Q: The target is a DUF1828 domain-containing protein from Companilactobacillus: MTSIANDKKKRESKMDNDSYLTFPFEMGTLKEIKIRKIISGDQISLTDDGKVVRELILAGIGLNQVQECATKFGVDFDNQTLTITTDIDHVKMAKDKILQTMLLLATR

The starting nanobody, numbered sequentially along its chain, is: QVQLQESGGGLVQAGGSLRLSCAASGNTVSRMPVGWYRQAPGKEREFVAGIIADDTLYADSVKGRFTISRDNAKNTVYLQMNSLKPEDTAVYYCAAVRGPLLTSYWGQGTQVTVSS

Backbone model:
């Protein structure tokens, strides 16, 4: 019988159906940046799952600064998480926008 | 600790080209986000180009004209600037980010002046 911990592990294994964009560079305490791709119908979302935002907050970057920068690049900032949703043909543009947001905030 | 030194700026006519260099010392920048920024007189500093791992990023105003690259053996990041316009006139800075507090290390800047 699958427990809640096994359900979490199975949802993480189901993330094999959600692919990751992995960038082998350090940001804060992270040794690499993982951006999760979520496919829903003809839409795709790229999200940091709040992990990059957490590093920015720990570094003293304010939530208003994150919101302002995210808005500039068309990236949604909600529940301390960066997400950009686009149709599947524009994944590269969406990737560029979320990475630009992260870089600009990290170099404030 | 990382020290950054820009070079390669100068005076150039519109339509010309320059290559800026950002030489790093004190630590390798191969795993750090590195960006180029510029500040024209009376304006806020703005993002120009960035390199994050193997991904390159560009402000819309420079796409197709500027190319960022990195030479890990020389610990140097470059900005190749082609088809320069008077609007590109600014002091250009490179910056790298390191550590758990995301400490930013900035160069001193190099002046680029594009005449009509």
């Amino acid at each position: 019988m699958t427990s809640i911990a096994n359900d979490k592990k199975k949802r993480e294994s189901k993330m094999d159906n959600d692919s990751y964009l992995t960038f082998p560079f350090e940001m804060g305490t992270l040794k690499e940046i993982k951006i999760r791709k979520i496919i829903s119908g003809d839409q795709i979302s790229l999200t940091d799952d709040g992990k990059v935002v957490r590093e920015l907050i720990l570094a003293g970057i304010g939530l208003n600064q994150v919101q302002e920068c995210a808005t500039k690049f068309g990236v949604d900032f909600d529940n301390q998480t960066l997400t950009i949703t686009t149709d599947i043909d524009h994944v590269k543009m969406a990737k560029d926008k979320i990475l630009q947001t992260m870089l600009l905030l990290a170099t404030r | 600790q990382v020290q950054l030194q820009e070079s390669g700026g100068g005076l150039v006519q519109a339509g010309g080209s320059l290559r800026l260099s950002c030489a790093a010392s004190g630590n390798t920048v191969s795993r750090m986000p590195v960006g180029w920024y510029r500040q024209a007189p009376g304006k806020e500093r703005e993002f120009v180009a960035g390199i994050i791992a193997d991904d390159t990023l560009y402000a819309d105003s420079v796409k197709g004209r500027f190319t960022i690259s990195r030479d890990n053996a020389k610990n140097t990041v470059y900005l190749q600037m082609n088809s320069l316009k008077p609007e590109d006139t600014a002091v250009y800075y490179c910056a790298a980010v390191r550590g758990p507090l995301l400490t930013s290390y900035w160069g001193q800047g190099t002046q680029v002046t594009v005449s009509s």

A: All structures and binding outcomes here are computer predictions, not measurements.

Q: The first step puts histidine in place of the binder's Gly99, a CDR3 residue that grazes target Gly28. Does this hurt binding?

A: Yes, it hurts predicted binding, and no reliable pose emerges. A bulky ring may not fit so close to the target's backbone.

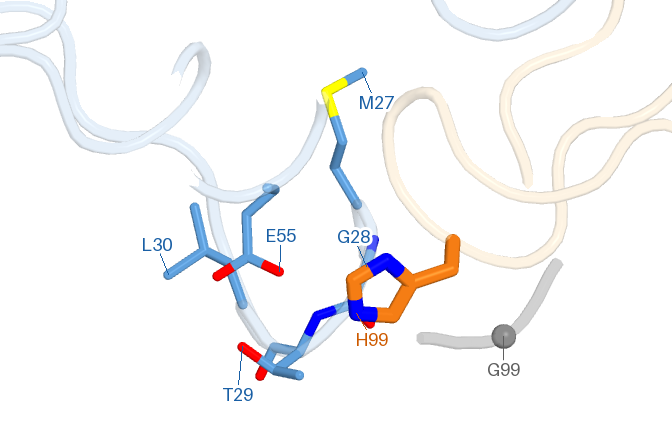
Histidine (orange) in place of Gly99 (gray), overlaid on the earlier pose near target Met27, Gly28 and Thr29 (blue). These views use one predicted model apiece and draw its polar contacts as dashes; only those that persist from model to model count as bonds in the text.

Q: Next is arginine in place of CDR3's Pro100, which lightly touches target Gly28, Thr29 and Ala59. Better, worse or a tie?

A: Worse, by prediction, so the starting design remains the reference. The pose is uncertain, though losing proline's rigidity could loosen the loop.

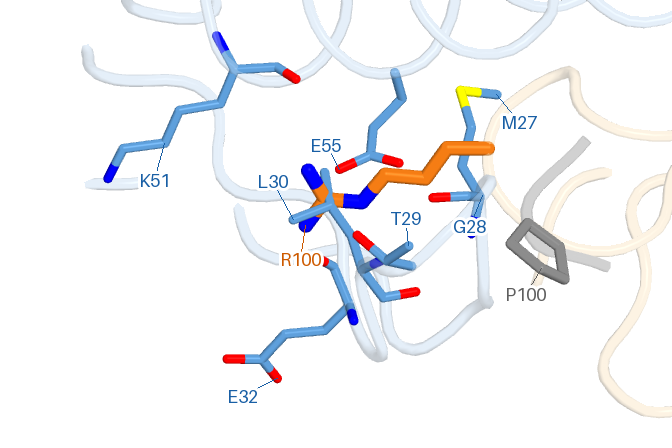
Arginine in place of Pro100, overlaid on the earlier pose near target Gly28, Thr29 and Glu55.

Q: Now take valine in place of CDR1's Pro33, and in CDR2, leucine in place of Ile52 and glutamine in place of Leu57. Pro33 rests on target Phe25, Ile52 on Phe25, Leu99 and Leu103, and Leu57 on Asp96, Leu99 and Gln100. True or false: this binds less tightly than the reference.

A: True, it is predicted to bind far less tightly, with no dependable pose. Reshaping hydrophobic contacts and making one polar could spoil the fit, but no single replacement can be blamed.

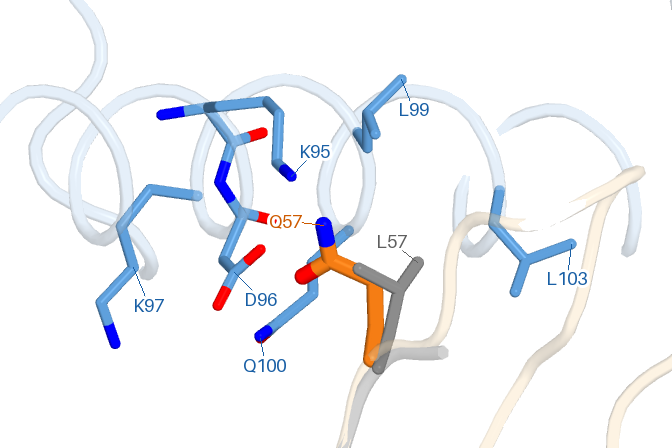
Glutamine in place of Leu57, overlaid on the earlier pose near target Asp96, Leu99 and Gln100.

Q: CDR3's Ser104 brushes target Ala106 and Thr107. Would ordering alanine in its place give me a better binder?

A: No, a worse one is expected. Only a hydroxyl is removed, and with the pose unsettled, the contacts don't explain the loss.

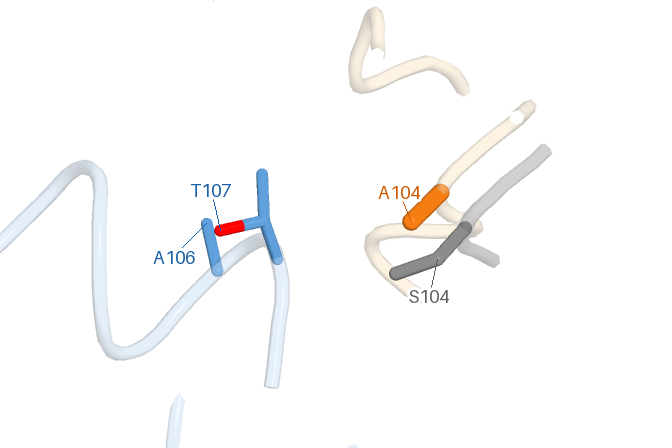
Alanine in place of Ser104, near target Ala106 and Thr107.

Q: Consider lysine in place of CDR1's Arg31, and in CDR2, serine in place of Ala53 and threonine in place of Asp55. Arg31 shares a backbone hydrogen bond with target Glu26, Ala53 sits against Pro24, and Asp55 meets Phe23 and forms a salt bridge with Lys95. Does this improve, impair or maintain binding?

A: It is expected to impair binding, and the model finds no firm placement. The missing salt bridge or crowding beside target Pro24 might contribute.

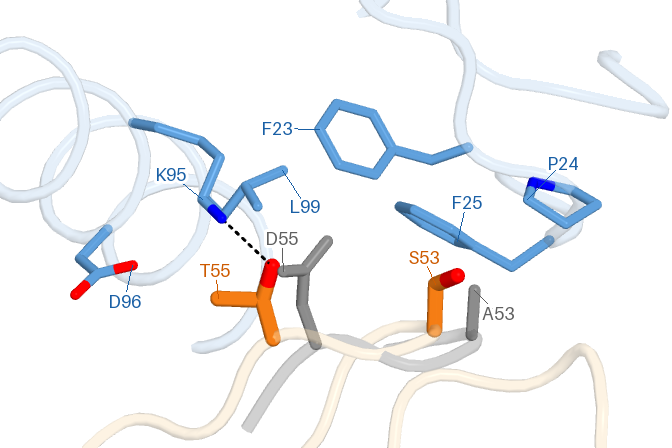
Threonine in place of Asp55 and serine in place of Ala53, near target Phe23, Pro24 and Lys95.

Q: This step combines tyrosine in place of Asp55, arginine in place of Pro100 and alanine in place of Ser104. Asp55 contacts target Phe23 and Lys95, while the other two skim the regions around Gly28 and Thr107. Does it hurt binding?

A: No, it is predicted to help, and all three carry into the new reference. Tyr55 lies against target Phe23, Lys95, Asp96 and Leu99 and hydrogen-bonds to Asp96. Arg100 grazes target Glu26 and Gly28, and Ala104 rests on Thr107. Elsewhere, binder Glu44 gains a salt bridge with target Lys72, Ala95 meets Thr107, and Gly99 forms a backbone hydrogen bond with Gly28. Since the other replacements are each predicted to hurt alone, tyrosine's broad contact plausibly drives the gain, though it is not isolated.

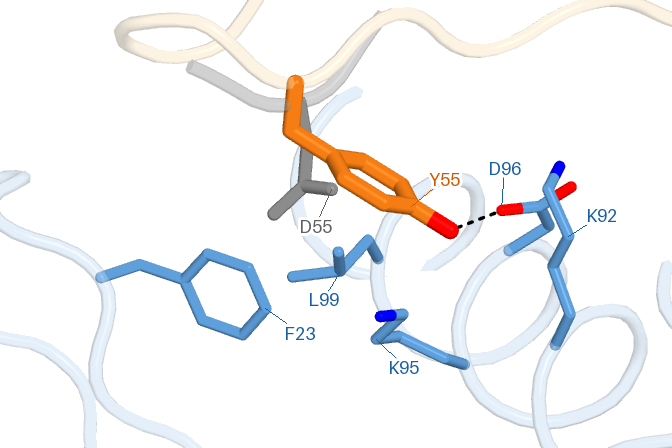
Tyrosine in place of Asp55, near target Phe23, Lys95, Asp96 and Leu99.

Q: Within CDR3, take tyrosine in place of Gly99, serine in place of Arg100 and asparagine in place of Leu102. Gly99 bonds to target Gly28, Arg100 brushes Glu26 and Gly28, and Leu102 nestles among Met27, Glu55, Leu56 and Ala59. Better, worse or a tie?

A: Much worse in the prediction, without a trustworthy pose. Bulk at 99 and a polar group in leucine's largely hydrophobic site are both suspects.

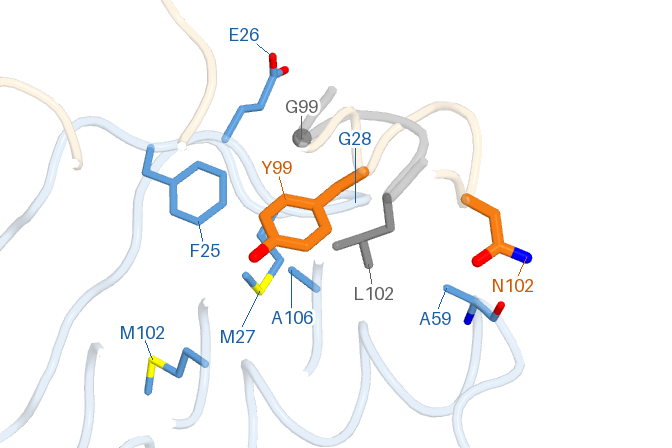
Tyrosine in place of Gly99 and asparagine in place of Leu102, overlaid on the earlier pose near target Met27, Gly28 and Ala59.

Q: Next come isoleucine in place of Tyr55, proline in place of Arg100 and serine in place of Ala104. Tyr55 spans target Phe23, Lys95, Asp96 and Leu99, Arg100 skims Glu26 and Gly28, and Ala104 contacts Thr107. True or false: this binds less tightly than the reference.

A: False; predicted binding is roughly equal, and the reference stays. The pose shifts: Ile55 meets target Asp96, Leu99 and Gln100, Pro100 meets Thr29, and Ser104 has no lasting contact. Binder Arg31 engages target Pro24 and Glu26, while Pro33 loses Phe25 and Tyr37 loses Leu104 and its bond to Thr107. This variant differs from the start only at 55, suggesting that hydrophobic bulk there serves better than aspartate.

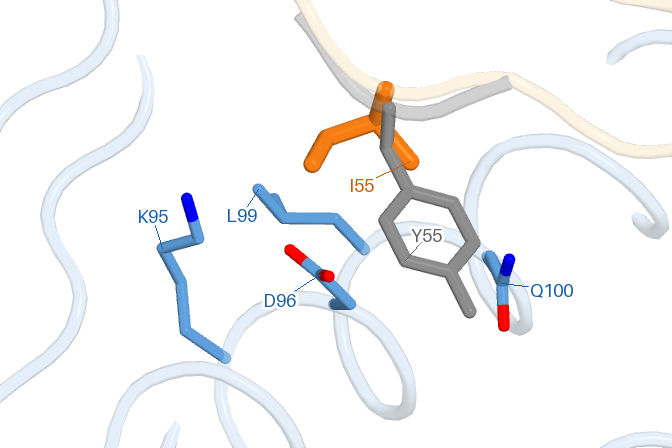
Isoleucine in place of Tyr55, with the old binder overlaid on the new pose near target Asp96, Leu99 and Gln100.

Q: CDR1's Gly35 just reaches target Leu103. Would ordering tyrosine in its place give me a better binder?

A: No, a far worse one is predicted, with no convincing pose. The ring probably crowds the target's helix.

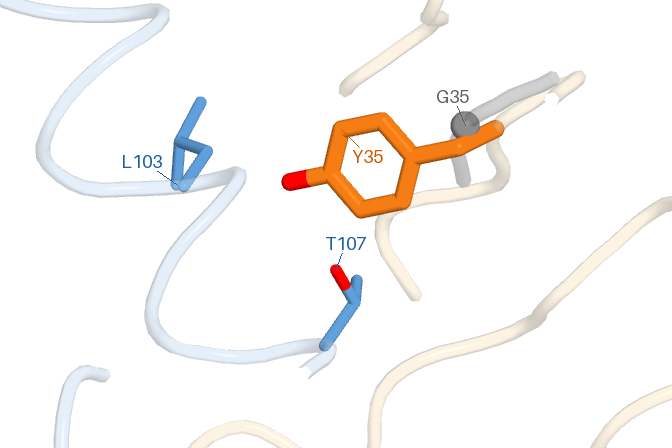
Tyrosine in place of Gly35, near target Leu103 and Thr107.

Q: Now take histidine in place of Tyr55, serine in place of CDR2's Tyr58 and leucine in place of CDR3's Ala95. Tyr55 covers the patch around target Asp96, Tyr58's backbone hydrogen-bonds to Gln100, and Ala95 abuts Thr107. What is your estimate?

A: It is predicted to impair binding severely, and the pose is unreliable. Histidine may cover the patch poorly, or leucine may crowd target Thr107; their effects cannot be separated.

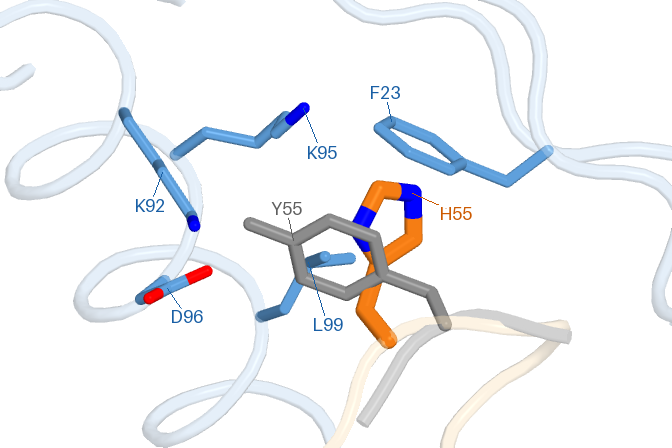
Histidine in place of Tyr55, near target Phe23, Lys95, Asp96 and Leu99.

Q: Does isoleucine in place of Gly99, the backbone partner of target Gly28, hurt binding?

A: Yes, it hurts predicted binding badly and leaves no clear pose. As with histidine and tyrosine, a large side chain may keep the two backbones apart.

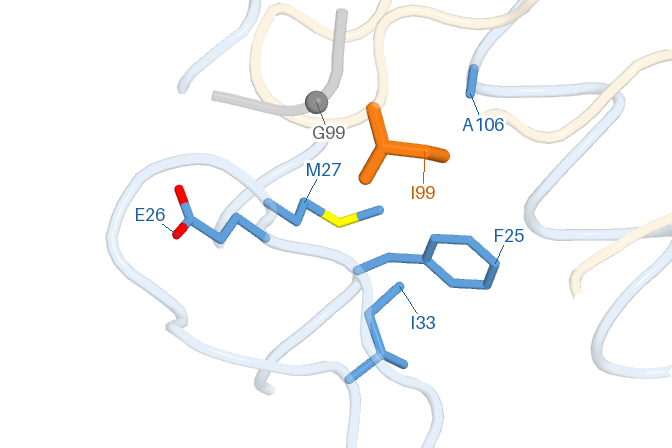
Isoleucine in place of Gly99, near target Phe25, Glu26 and Met27.

Q: Pro33 rests on target Phe25. Is glycine in its place better, worse or a tie?

A: Far worse, as modelled, with no settled pose. Glycine presumably gives up both the ring-to-ring contact and proline's stiffness.

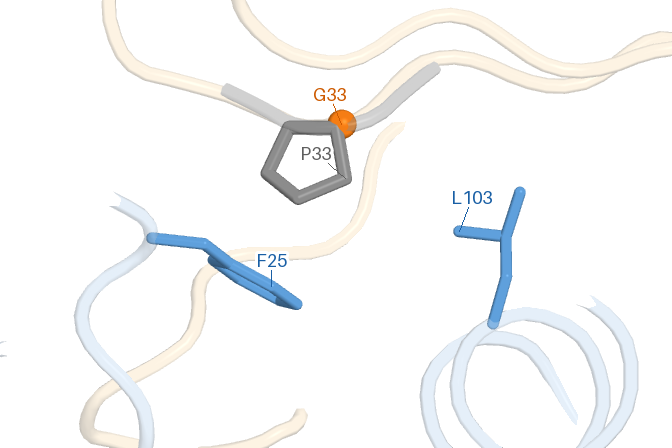
Glycine in place of Pro33, overlaid on the earlier pose near target Phe25 and Leu103.

Q: True or false: lysine in place of the same Pro33, beside target Phe25, binds less tightly than the reference.

A: True, predicted binding is much weaker and the pose doubtful. Alongside glycine and the variant containing valine, this suggests the site favors proline's compact, rigid shape.

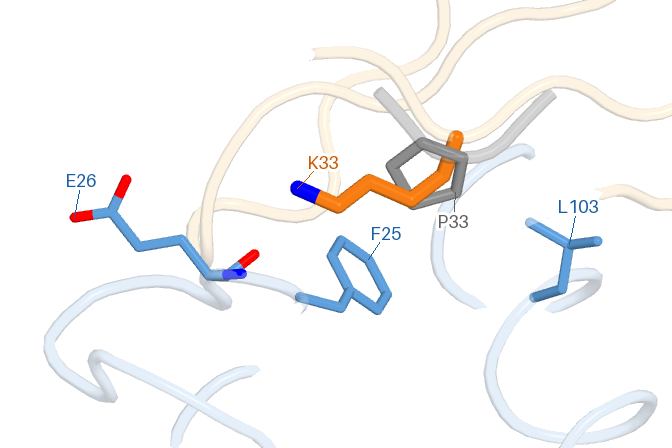
Lysine in place of Pro33, overlaid on the earlier pose near target Phe25, Glu26 and Leu103.

Q: Tyr58 hydrogen-bonds through its backbone to target Gln100. Would ordering glutamate in its place give me a better binder?

A: No, an equivalent one is expected, so tyrosine stays. Glu58 only grazes target Gln100, suggesting that neither the ring nor that bond is essential.

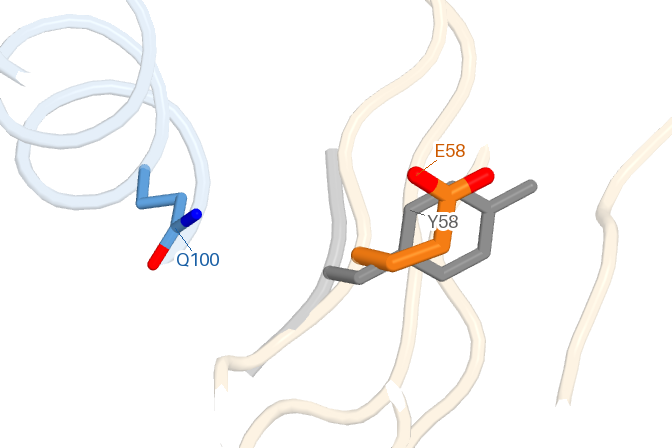
Glutamate in place of Tyr58, near target Gln100.

Q: CDR3's Leu101 has no consistent target contact. Does threonine in its place improve, impair or maintain binding?

A: It is predicted to improve binding, and this becomes the reference. Thr101 makes no lasting contact either, but binder Leu102 gains a backbone hydrogen bond to target Arg108, while Phe47 loses touch with target Leu103. The benefit may be indirect, through the loop's shape.

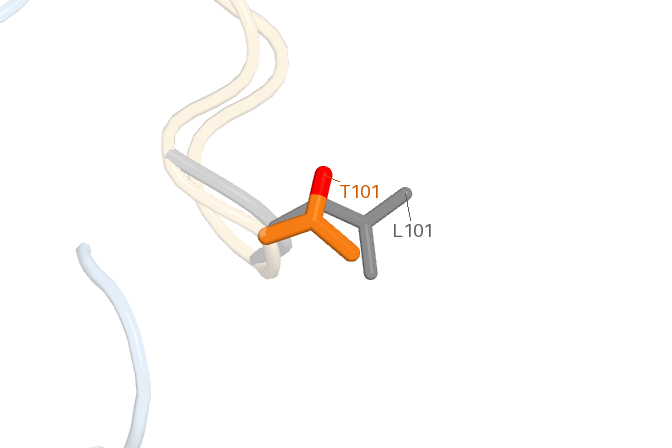
Threonine in place of Leu101, with no target residue close enough to show.

Q: Ala53 sits against target Pro24. Does glycine in its place hurt binding?

A: No, it helps greatly in the prediction and is kept. Gly53 only brushes target Pro24, which binder Ile52 now contacts. Removing the methyl may let CDR2 settle more snugly, consistent with the poorer variant containing the larger serine.

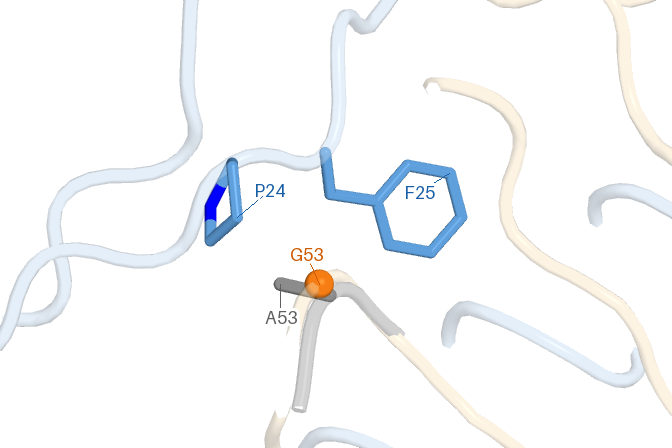
Glycine in place of Ala53, near target Pro24 and Phe25.

Q: Which design is best overall?

A: This last one, carrying Gly53, Tyr55, Arg100, Thr101 and Ala104. It has a confidently modelled interface and is predicted to bind far better than the start: QVQLQESGGGLVQAGGSLRLSCAASGNTVSRMPVGWYRQAPGKEREFVAGIIGDYTLYADSVKGRFTISRDNAKNTVYLQMNSLKPEDTAVYYCAAVRGRTLTAYWGQGTQVTVSS

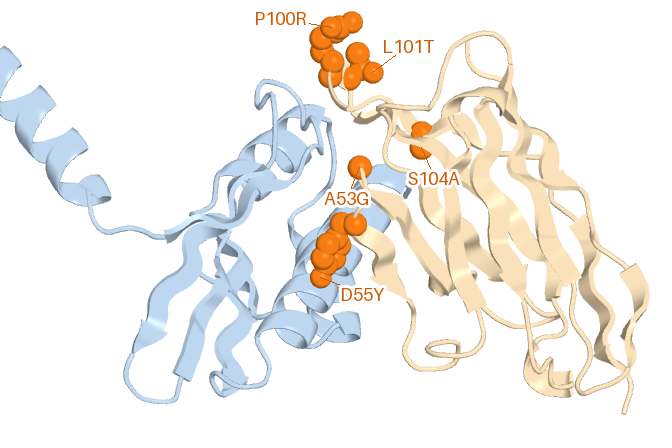
The final complex, with the target pale blue, the binder pale orange and side chains differing from the start as orange spheres.

Q: What does this target want from a binder?

A: The predictions favor close, largely hydrophobic contact. Binder Pro33 and Ile52 cover target Phe25, while Leu57 and a bulky residue at 55, tyrosine or isoleucine, lie along Asp96 and Leu99. Binder Leu102 sits among target Met27, Leu56 and Ala59, and Tyr37, Ala95, Val97, Ala104 and Trp106 surround target Thr107. Binder Glu44 and Asp60 add salt bridges to target Lys72 and Lys97, although their value is untested.

The predictions also favor glycine at binder positions 35, 53 and 99, where space appears tight, and threonine over leucine at 101, while 58 tolerates glutamate. They argue against replacing Pro33, adding bulk at those glycines and, more tentatively, making Leu57 or Leu102 polar.